User: The target is UniProt Q9P4D8: MDFMKPETVLDLGNIRDALVRMEDTIIFNFIERSQFYASPSVYKVNQFPIPNFDGSFLDWLLSQHERIHSQVRRYDAPDEVPFFPNVLEKTFLPKINYPSVLASYADEINVNKEILKIYTSEIVPGIAAGSGEQEDNLGSCAMADIECLQSLSRRIHFGRFVAEAKFISEGDKIVDLIKKRDVEGIEALITNAEVEKRILDRLLEKGRAYGTDPTLKFTQHIQSKVKPEVIVKIYKDFVIPLTKKVEVDYLLRRLEDEEDDDATQKSGGYVDRFLSSGLY

The starting nanobody is: QVQLVETGGGLVQPGGSLRLSCTASGFTFSDYDMNWVRQAPGKGLEWLSSIYSSGSTISYADSVKGRFTISRDNAKNTLYLQMNSLQPDDTAVYFCARLEYSSGWIEFDYWGQGTQVTVSS

Here is the predicted structure of the unmutated complex.
């Protein structure tokens, strides 16, 4: 999908292709992180003497990555959500004005604090090679952590795009629930147990395939220590529920944009242009 | 029970045309976006096209743009695929599938049994 072309962003084939790639990226990143021990010192506040900083080594490293990447427009893209919004800086590149595809409040939907907490407390212990320290690899470990966190954040917050697509397609069903502020009703509407089972079954199959695929350079040299069932459990217990939280939070506010004709035009005019184009 | 039944497959020569039909029952057909997907021998599933519940076309895969046309008749609970300029690599089992937007995913929650399309001289 091309965020400069709104018609490509809410295209169902493009959304599905993006979700498949994000799933593959998360599995790959978990396999890479699984080569390291848990290394709890990486996550311990003030474990290392980092100048002018209170936090963990991971907190510092991720915040510096985000600060630098914001200067090259990374967090101007609609699908990127920062862990540390307070460290972002103005870009020194020419500003890109992305057409509005999501609702105007989309950047306020941010569960990265919850992702970071769950990642360090639940995911790392579940995928790490062992429970100890690996002091000679702390930098490499934290870099693998950043890749995991960023791919989890992108996948979970992509729920905003799925929610927007659902609203455009099935909005009449959702409008009454939003007006009633019926959180449980919205959650029920965006939940399908058979879809969730298929996500988990596909993850299990992919996890097995990555362990046996001779074309994956990484797996040819290092036997994966993460069991496919652990990846499935992480999705079931954390990724899917957080994604649904993002969808509910997005849909609850969706009528704010429908009351403003300019907001419809700001969301890239996708609905109006598609309907008026005669491409029915 | 949700049911999707494809018909209209068969043998056709290269350059020929076929029209597939998918009859739906067990749900409110007009509430759902519908899709055509195919599986060639020894290959994975390939998504082809989607159509909104309202009948406006959503999109086509690049492999079939300009040759295939999706349509629906909500009064007859039927989805259609008009296939023109068929080539041997269009040989596959063709499925209709119901689209579900749930749980942070877009997935085909119900499928038909499929209809075989064979393009050969």
């Amino acid at each position: 999908m091309d965020f400069m072309k709104p018609e490509t962003v809410l295209d169902l084939g493009n959304i599905r292709d993006a979700l498949v790639r994000m799933e593959d990226t998360i599995i790959f990143n978990f396999i890479e992180r699984s080569q390291f021990y848990a290394s709890p010192s990486v996550y311990k506040v003030n474990q290392f003497p980092i100048p002018n900083f209170d936090g963990s080594f991971l907190d510092w490293l991720l915040s510096q990555h985000e600060r630098i990447h914001s200067q090259v427009r990374r967090y101007d893209a609609p699908d990127e959500v920062p862990f540390f919004p307070n460290v972002l800086e103005k870009t020194f590149l020419p500003k890109i004005n992305y057409p509005s595809v999501l609702a105007s409040y989309a950047d306020e939907i941010n569960v990265n604090k919850e992702i970071l907490k769950i990642y360090t407390s639940e995911i790392v212990p579940g995928i790490a090679a062992g429970s100890g320290e690996q002091e000679d690899n702390l930098g490499s470990c934290a870099m693998a952590d950043i890749e995991c966190l960023q791919s989890l954040s992108r996948r979970i917050h992509f729920g905003r795009f799925v929610a927007e697509a659902k609203f455009i397609s099935e909005g009449d069903k959702i409008v009454d629930l939003i007006k009633k502020r019926d959180v449980e009703g919205i959650e029920a509407l965006i939940t399908n147990a058979e879809v969730e089972k298929r996500i988990l079954d596909r993850l299990l199959e992919k996890g097995r395939a990555y362990g046996t695929d001779p074309t994956l350079k990484f797996t040819q040299h290092i036997q994966s220590k993460v069991k496919p069932e652990v990846i499935v459990k992480i999705y079931k217990d954390f990724v899917i529920p957080l994604t649904k939280k993002v969808e509910v939070d997005y849909l609850l506010r969706r009528l704010e944009d429908e009351e403003d004709d300019d907001a419809t035009q700001k969301s890239g005019g996708y609905v109006d242009r598609f309907l008026s184009s005669g491409l029915y | 029970q949700v049911q999707l039944v494809e018909t209209g497959g068969g043998l056709v020569q290269p350059g020929g045309s076929l029209r597939l039909s998918c009859t739906a029952s067990g749900f409110t057909f007009s509430d759902y976006d519908m899709n055509w997907v195919r599986q060639a021998p020894g290959k994975g599933l390939e998504w082809l096209s989607s159509i909104y519940s309202s009948g406006s076309t959503i999109s086509y895969a690049d492999s079939v743009k300009g040759r295939f046309t999706i349509s629906r008749d909500n009064a007859k609970n039927t989805l259609y695929l008009q296939m023109n300029s068929l080539q041997p690599d269009d040989t596959a089992v063709y499925f209709c599938a119901r689209l579900e937007y749930s749980s942070g995913w877009i997935e085909f929650d119900y499928w038909g049994q499929g209809t075989q399309v064979t393009v050969s001289s």

Numbering each chain sequentially, where do they meet?

Advisor: The site is mostly helical, mixing hydrophobic target residues such as Leu12, Leu19 and Ile199 with charged ones such as Arg16, Arg155 and Arg198. All structures and outcomes here are computed predictions, plausible but untested.

User: What does p.Ser102Phe + p.Trp105Glu + p.Tyr110Trp do in the binder's CDR3?

Advisor: This mutant is inferior by the score, so the start remains the baseline. Ser102 originally touches target Asn192, and Trp105 lies against a largely hydrophobic patch including Leu19, Val20 and Ile199. Tyr110 has no stable partner. Glutamate probably suits that patch poorly, but the mutant cannot be placed reliably, and no substitution is isolated.

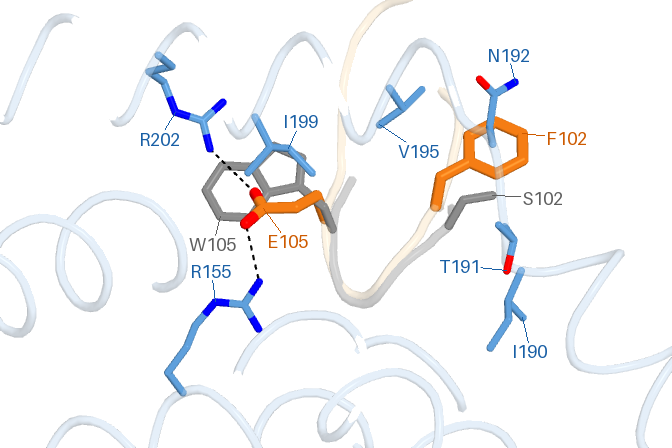
Binder p.Trp105Glu + p.Ser102Phe near target Asn192 and Ile199, with old side chains gray, new ones orange and target residues blue. These views use one predicted model apiece and draw its polar contacts as dashes; the description keeps to bonds found in a majority of the models.

User: And p.Ile58Thr + p.Ser59Tyr + p.Leu99Ile?

Advisor: It is superior by the score and becomes the baseline. In CDR2, residue 58 trades packing against target Leu12 for a backbone hydrogen bond to Tyr280. Residue 59 trades a hydrogen bond to target Asp11 for packing against Leu10 and Asp11, while Ile99 keeps its Leu12 contact. The credit cannot be divided.

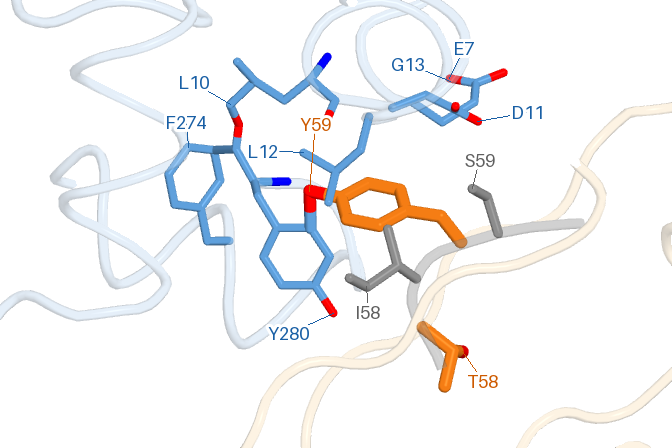
Binder p.Ser59Tyr + p.Ile58Thr near target Leu10, Asp11 and Tyr280.

User: What about p.Thr58Ile + p.Tyr59Thr + p.Ser102Thr?

Advisor: By the score it is inferior, and is dropped. Residues 58 and 59 lose their hold on target Tyr280, Leu10 and Asp11. Thr102 rests against the target's Ile190 to Asn192 loop, but without serine's hydrogen bonds to that backbone.

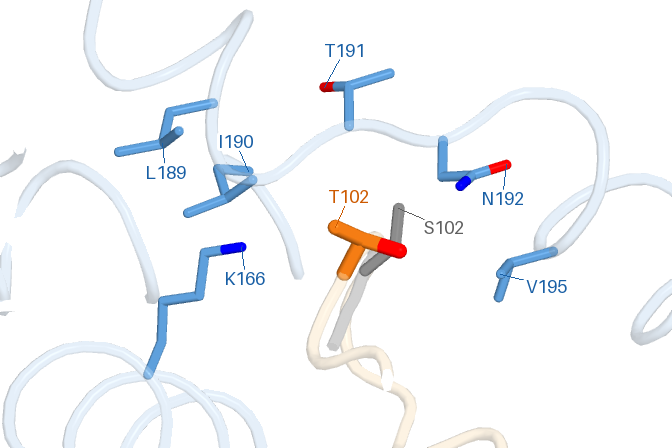
Binder p.Ser102Thr beside target Ile190, Thr191 and Asn192.

User: How does p.Trp105Tyr fare?

Advisor: Tyrosine is inferior by the score, so tryptophan stays. The smaller ring keeps target Leu19 and Ile199 and hydrogen-bonds to Glu23, but loses Val20 and Arg202, and the binder shifts. Broad coverage seems to matter more here than an added polar bond.

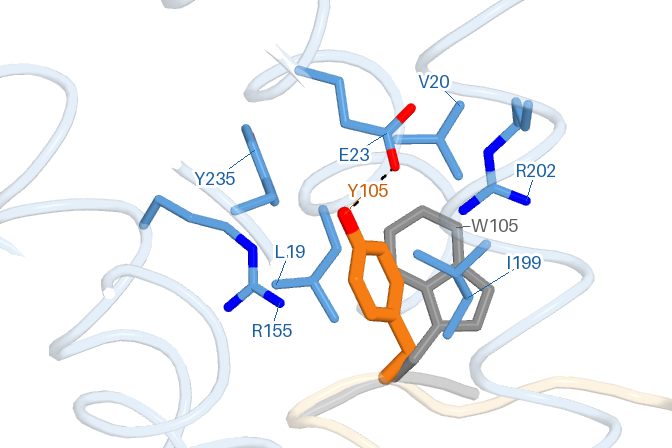
Binder p.Trp105Tyr among target Leu19, Val20 and Glu23.

User: And p.Tyr101Phe?

Advisor: The score is about level, and the baseline stands. Either ring contacts target Leu12 and Lys166, and the backbone hydrogen bond to Lys166 survives, suggesting the hydroxyl is dispensable.

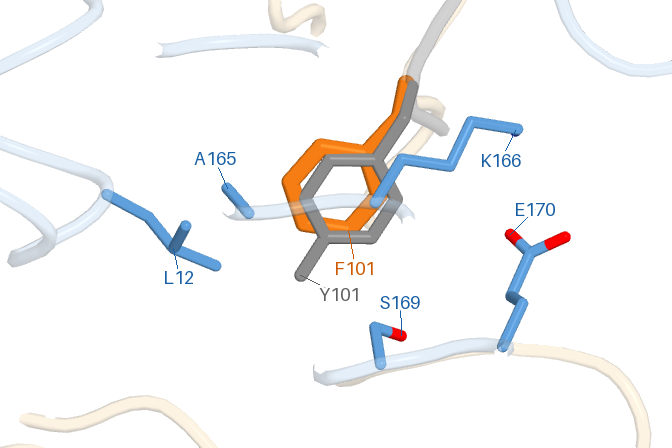
Binder p.Tyr101Phe near target Leu12 and Lys166.

User: What happens with p.Ser54Glu + p.Tyr59Thr?

Advisor: This pair is far superior by the score and is carried forward. Thr59 fits against target Glu7, Leu10 and Asp11 and hydrogen-bonds to Asp11, as suits a small side chain bearing both methyl and hydroxyl groups. Residue 54, previously unengaged, only grazes target Ile168. Framework Trp47 also gains a hydrogen bond to target Asp17.

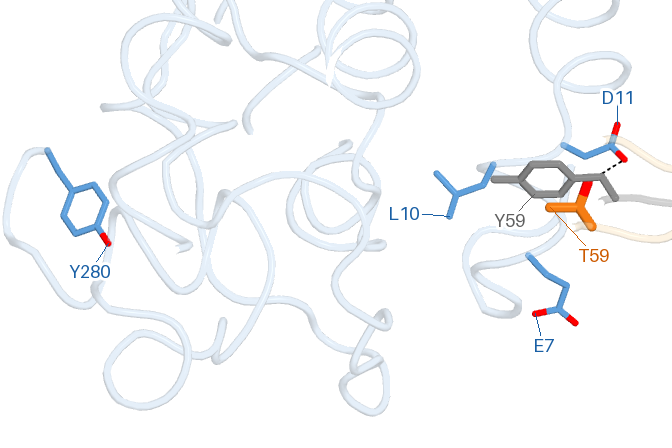
Binder p.Tyr59Thr beside target Glu7, Leu10 and Asp11.

User: And p.Asp109Gln in CDR3?

Advisor: It is far inferior by the score, so Asp109 stays. Aspartate brushes target Arg198, while glutamine also skims Asn192 and Val195. Losing a negative charge near arginine may hurt, and binder Asp33 and Trp47 lose hydrogen bonds, but such light local contacts hardly explain the drop.

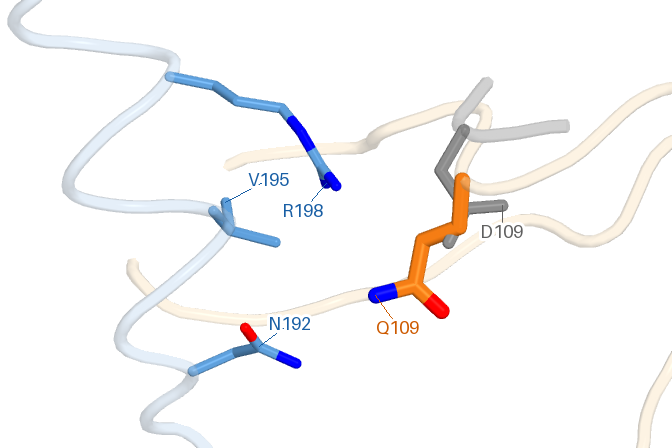
Binder p.Asp109Gln near target Asn192, Val195 and Arg198.

User: What of p.Glu54Ser + p.Thr58Ile?

Advisor: It roughly ties by the score and is not adopted. Ser54 hydrogen-bonds to target Lys266 instead of grazing Ile168, and residue 58 has no lasting contact either way. This mutant differs from the rejected Thr102 mutant only in having Ser102, which implicates threonine there, perhaps through its extra methyl.

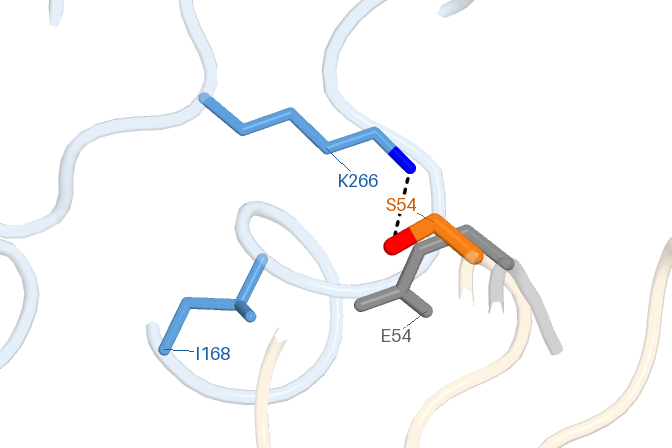
Binder p.Glu54Ser with target Ile168 and Lys266.

User: How about p.Thr59Asn?

Advisor: Asparagine is far inferior by the score, and Thr59 remains. It still touches target Asp11 but loses that hydrogen bond, along with Glu7 and Leu10. Polarity alone apparently cannot replace threonine's compact, branched shape.

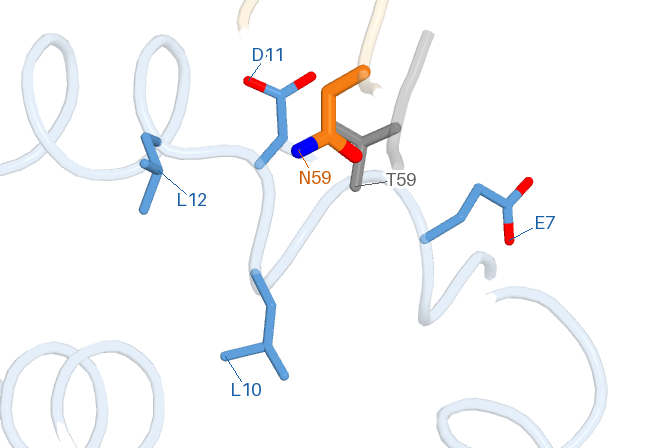
Binder p.Thr59Asn beside target Glu7, Leu10 and Asp11.

User: And p.Thr58Ile alone?

Advisor: Slightly superior by the score, it becomes the baseline. Neither side chain holds a target contact, so the interface offers no explanation.

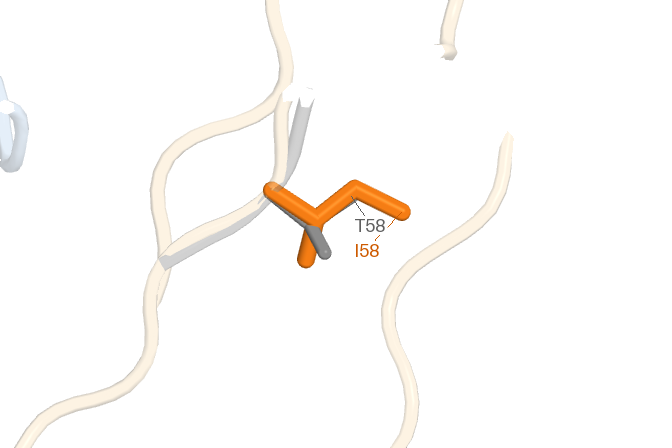
Binder p.Thr58Ile, with no target residue close enough to draw.

User: What does p.Ser103Arg + p.Gly104Met do?

Advisor: The mutant is far inferior by the score and is discarded. In the baseline, Ser103 hydrogen-bonds to target Glu196 and the Ile190 backbone, while the Gly104 backbone bonds to target Arg155 and Glu247. Long side chains probably cannot fit there, though the mutant's placement is uncertain and either substitution could be responsible.

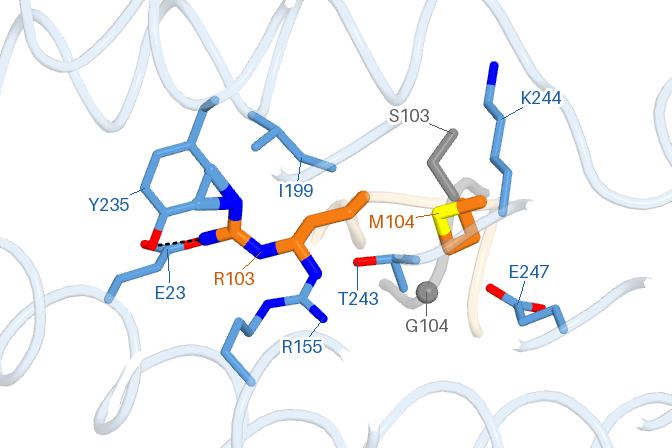
Binder p.Ser103Arg + p.Gly104Met near target Arg155, Lys244 and Glu247.

User: And p.Glu54Ser + p.Ser56Gly + p.Trp105Tyr?

Advisor: By the score this is inferior, leaving the baseline unchanged. From previously unengaged positions, Ser54 reaches target Phe274 and Ser277, and Gly56 brushes Arg273. Tyr105 gives up target Arg16, Val20 and Arg202, a likely cost given its earlier result.

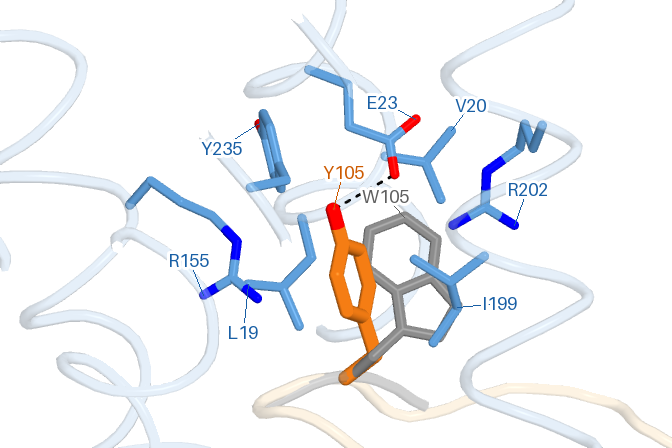
Binder p.Trp105Tyr near target Val20, Glu23 and Arg202.

User: What about just p.Glu54Ser + p.Trp105Tyr?

Advisor: That is also inferior by the score and is not kept. Ser54 finds no stable partner, Tyr105 sheds the same contacts, and binder Glu107 loses its salt bridge to target Arg198. Keeping Ser56 does not rescue the combination.

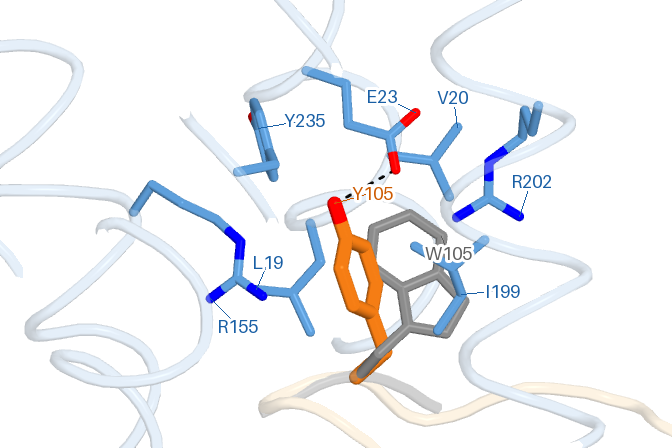
Binder p.Trp105Tyr near target Leu19, Arg155 and Ile199.

User: And p.Tyr52Leu in CDR2?

Advisor: Leucine is far inferior by the score, so Tyr52 stays. Tyrosine hydrogen-bonds to the target's Leu10 backbone and lies against Leu12, Ala165, Ile168 and Ser169. Leucine retains only Ile168, presumably lacking the reach and hydroxyl to bridge these segments.

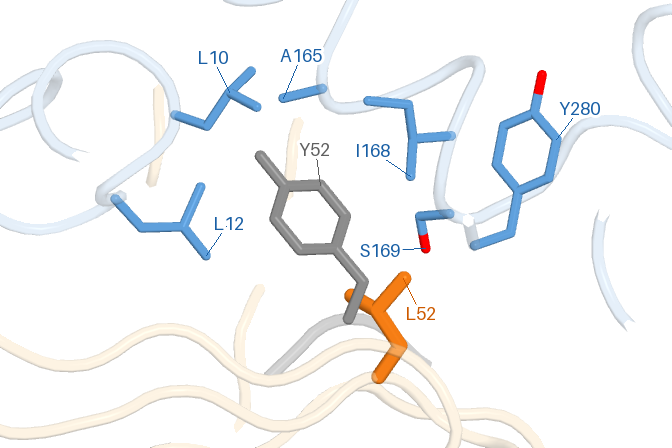
Binder p.Tyr52Leu among target Leu10, Leu12 and Ile168.

User: Which design is best overall?

Advisor: The one carrying p.Ser54Glu + p.Ser59Thr + p.Leu99Ile, with residue 58 back to isoleucine, is far superior to the start by the score, and its interface is confidently predicted.

Its sequence is: QVQLVETGGGLVQPGGSLRLSCTASGFTFSDYDMNWVRQAPGKGLEWLSSIYSEGSTITYADSVKGRFTISRDNAKNTLYLQMNSLQPDDTAVYFCARIEYSSGWIEFDYWGQGTQVTVSS

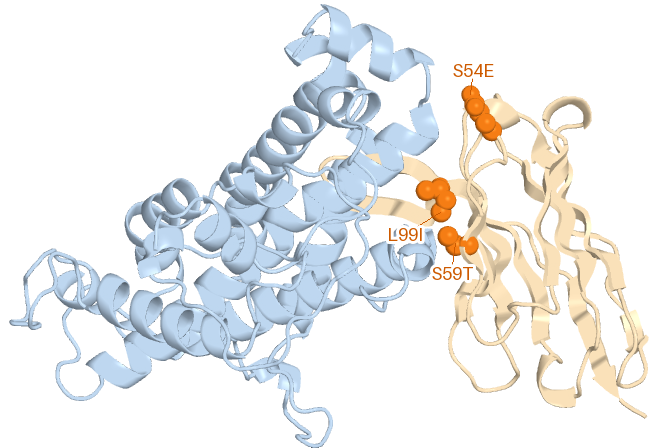
The final complex, with the target pale blue, the binder pale orange and side chains differing from the start as orange spheres.

User: What does this target want from a binder?

Advisor: The predictions favor large aromatics at binder positions 105 and 52: tryptophan over target Leu19, Val20 and Ile199, and tyrosine bridging Leu10 and Ile168. They favor threonine at 59 beside target Asp11, small Ser102, Ser103 and Gly104 for close hydrogen bonding, and acidic Glu107 and Asp109 near target Arg198, though Glu107 is never varied. Binder position 101 accepts tyrosine or phenylalanine, while 54 and 58 matter little. They disfavor smaller residues at 52 or 105, asparagine at 59, glutamine at 109, and added bulk across 102 to 104.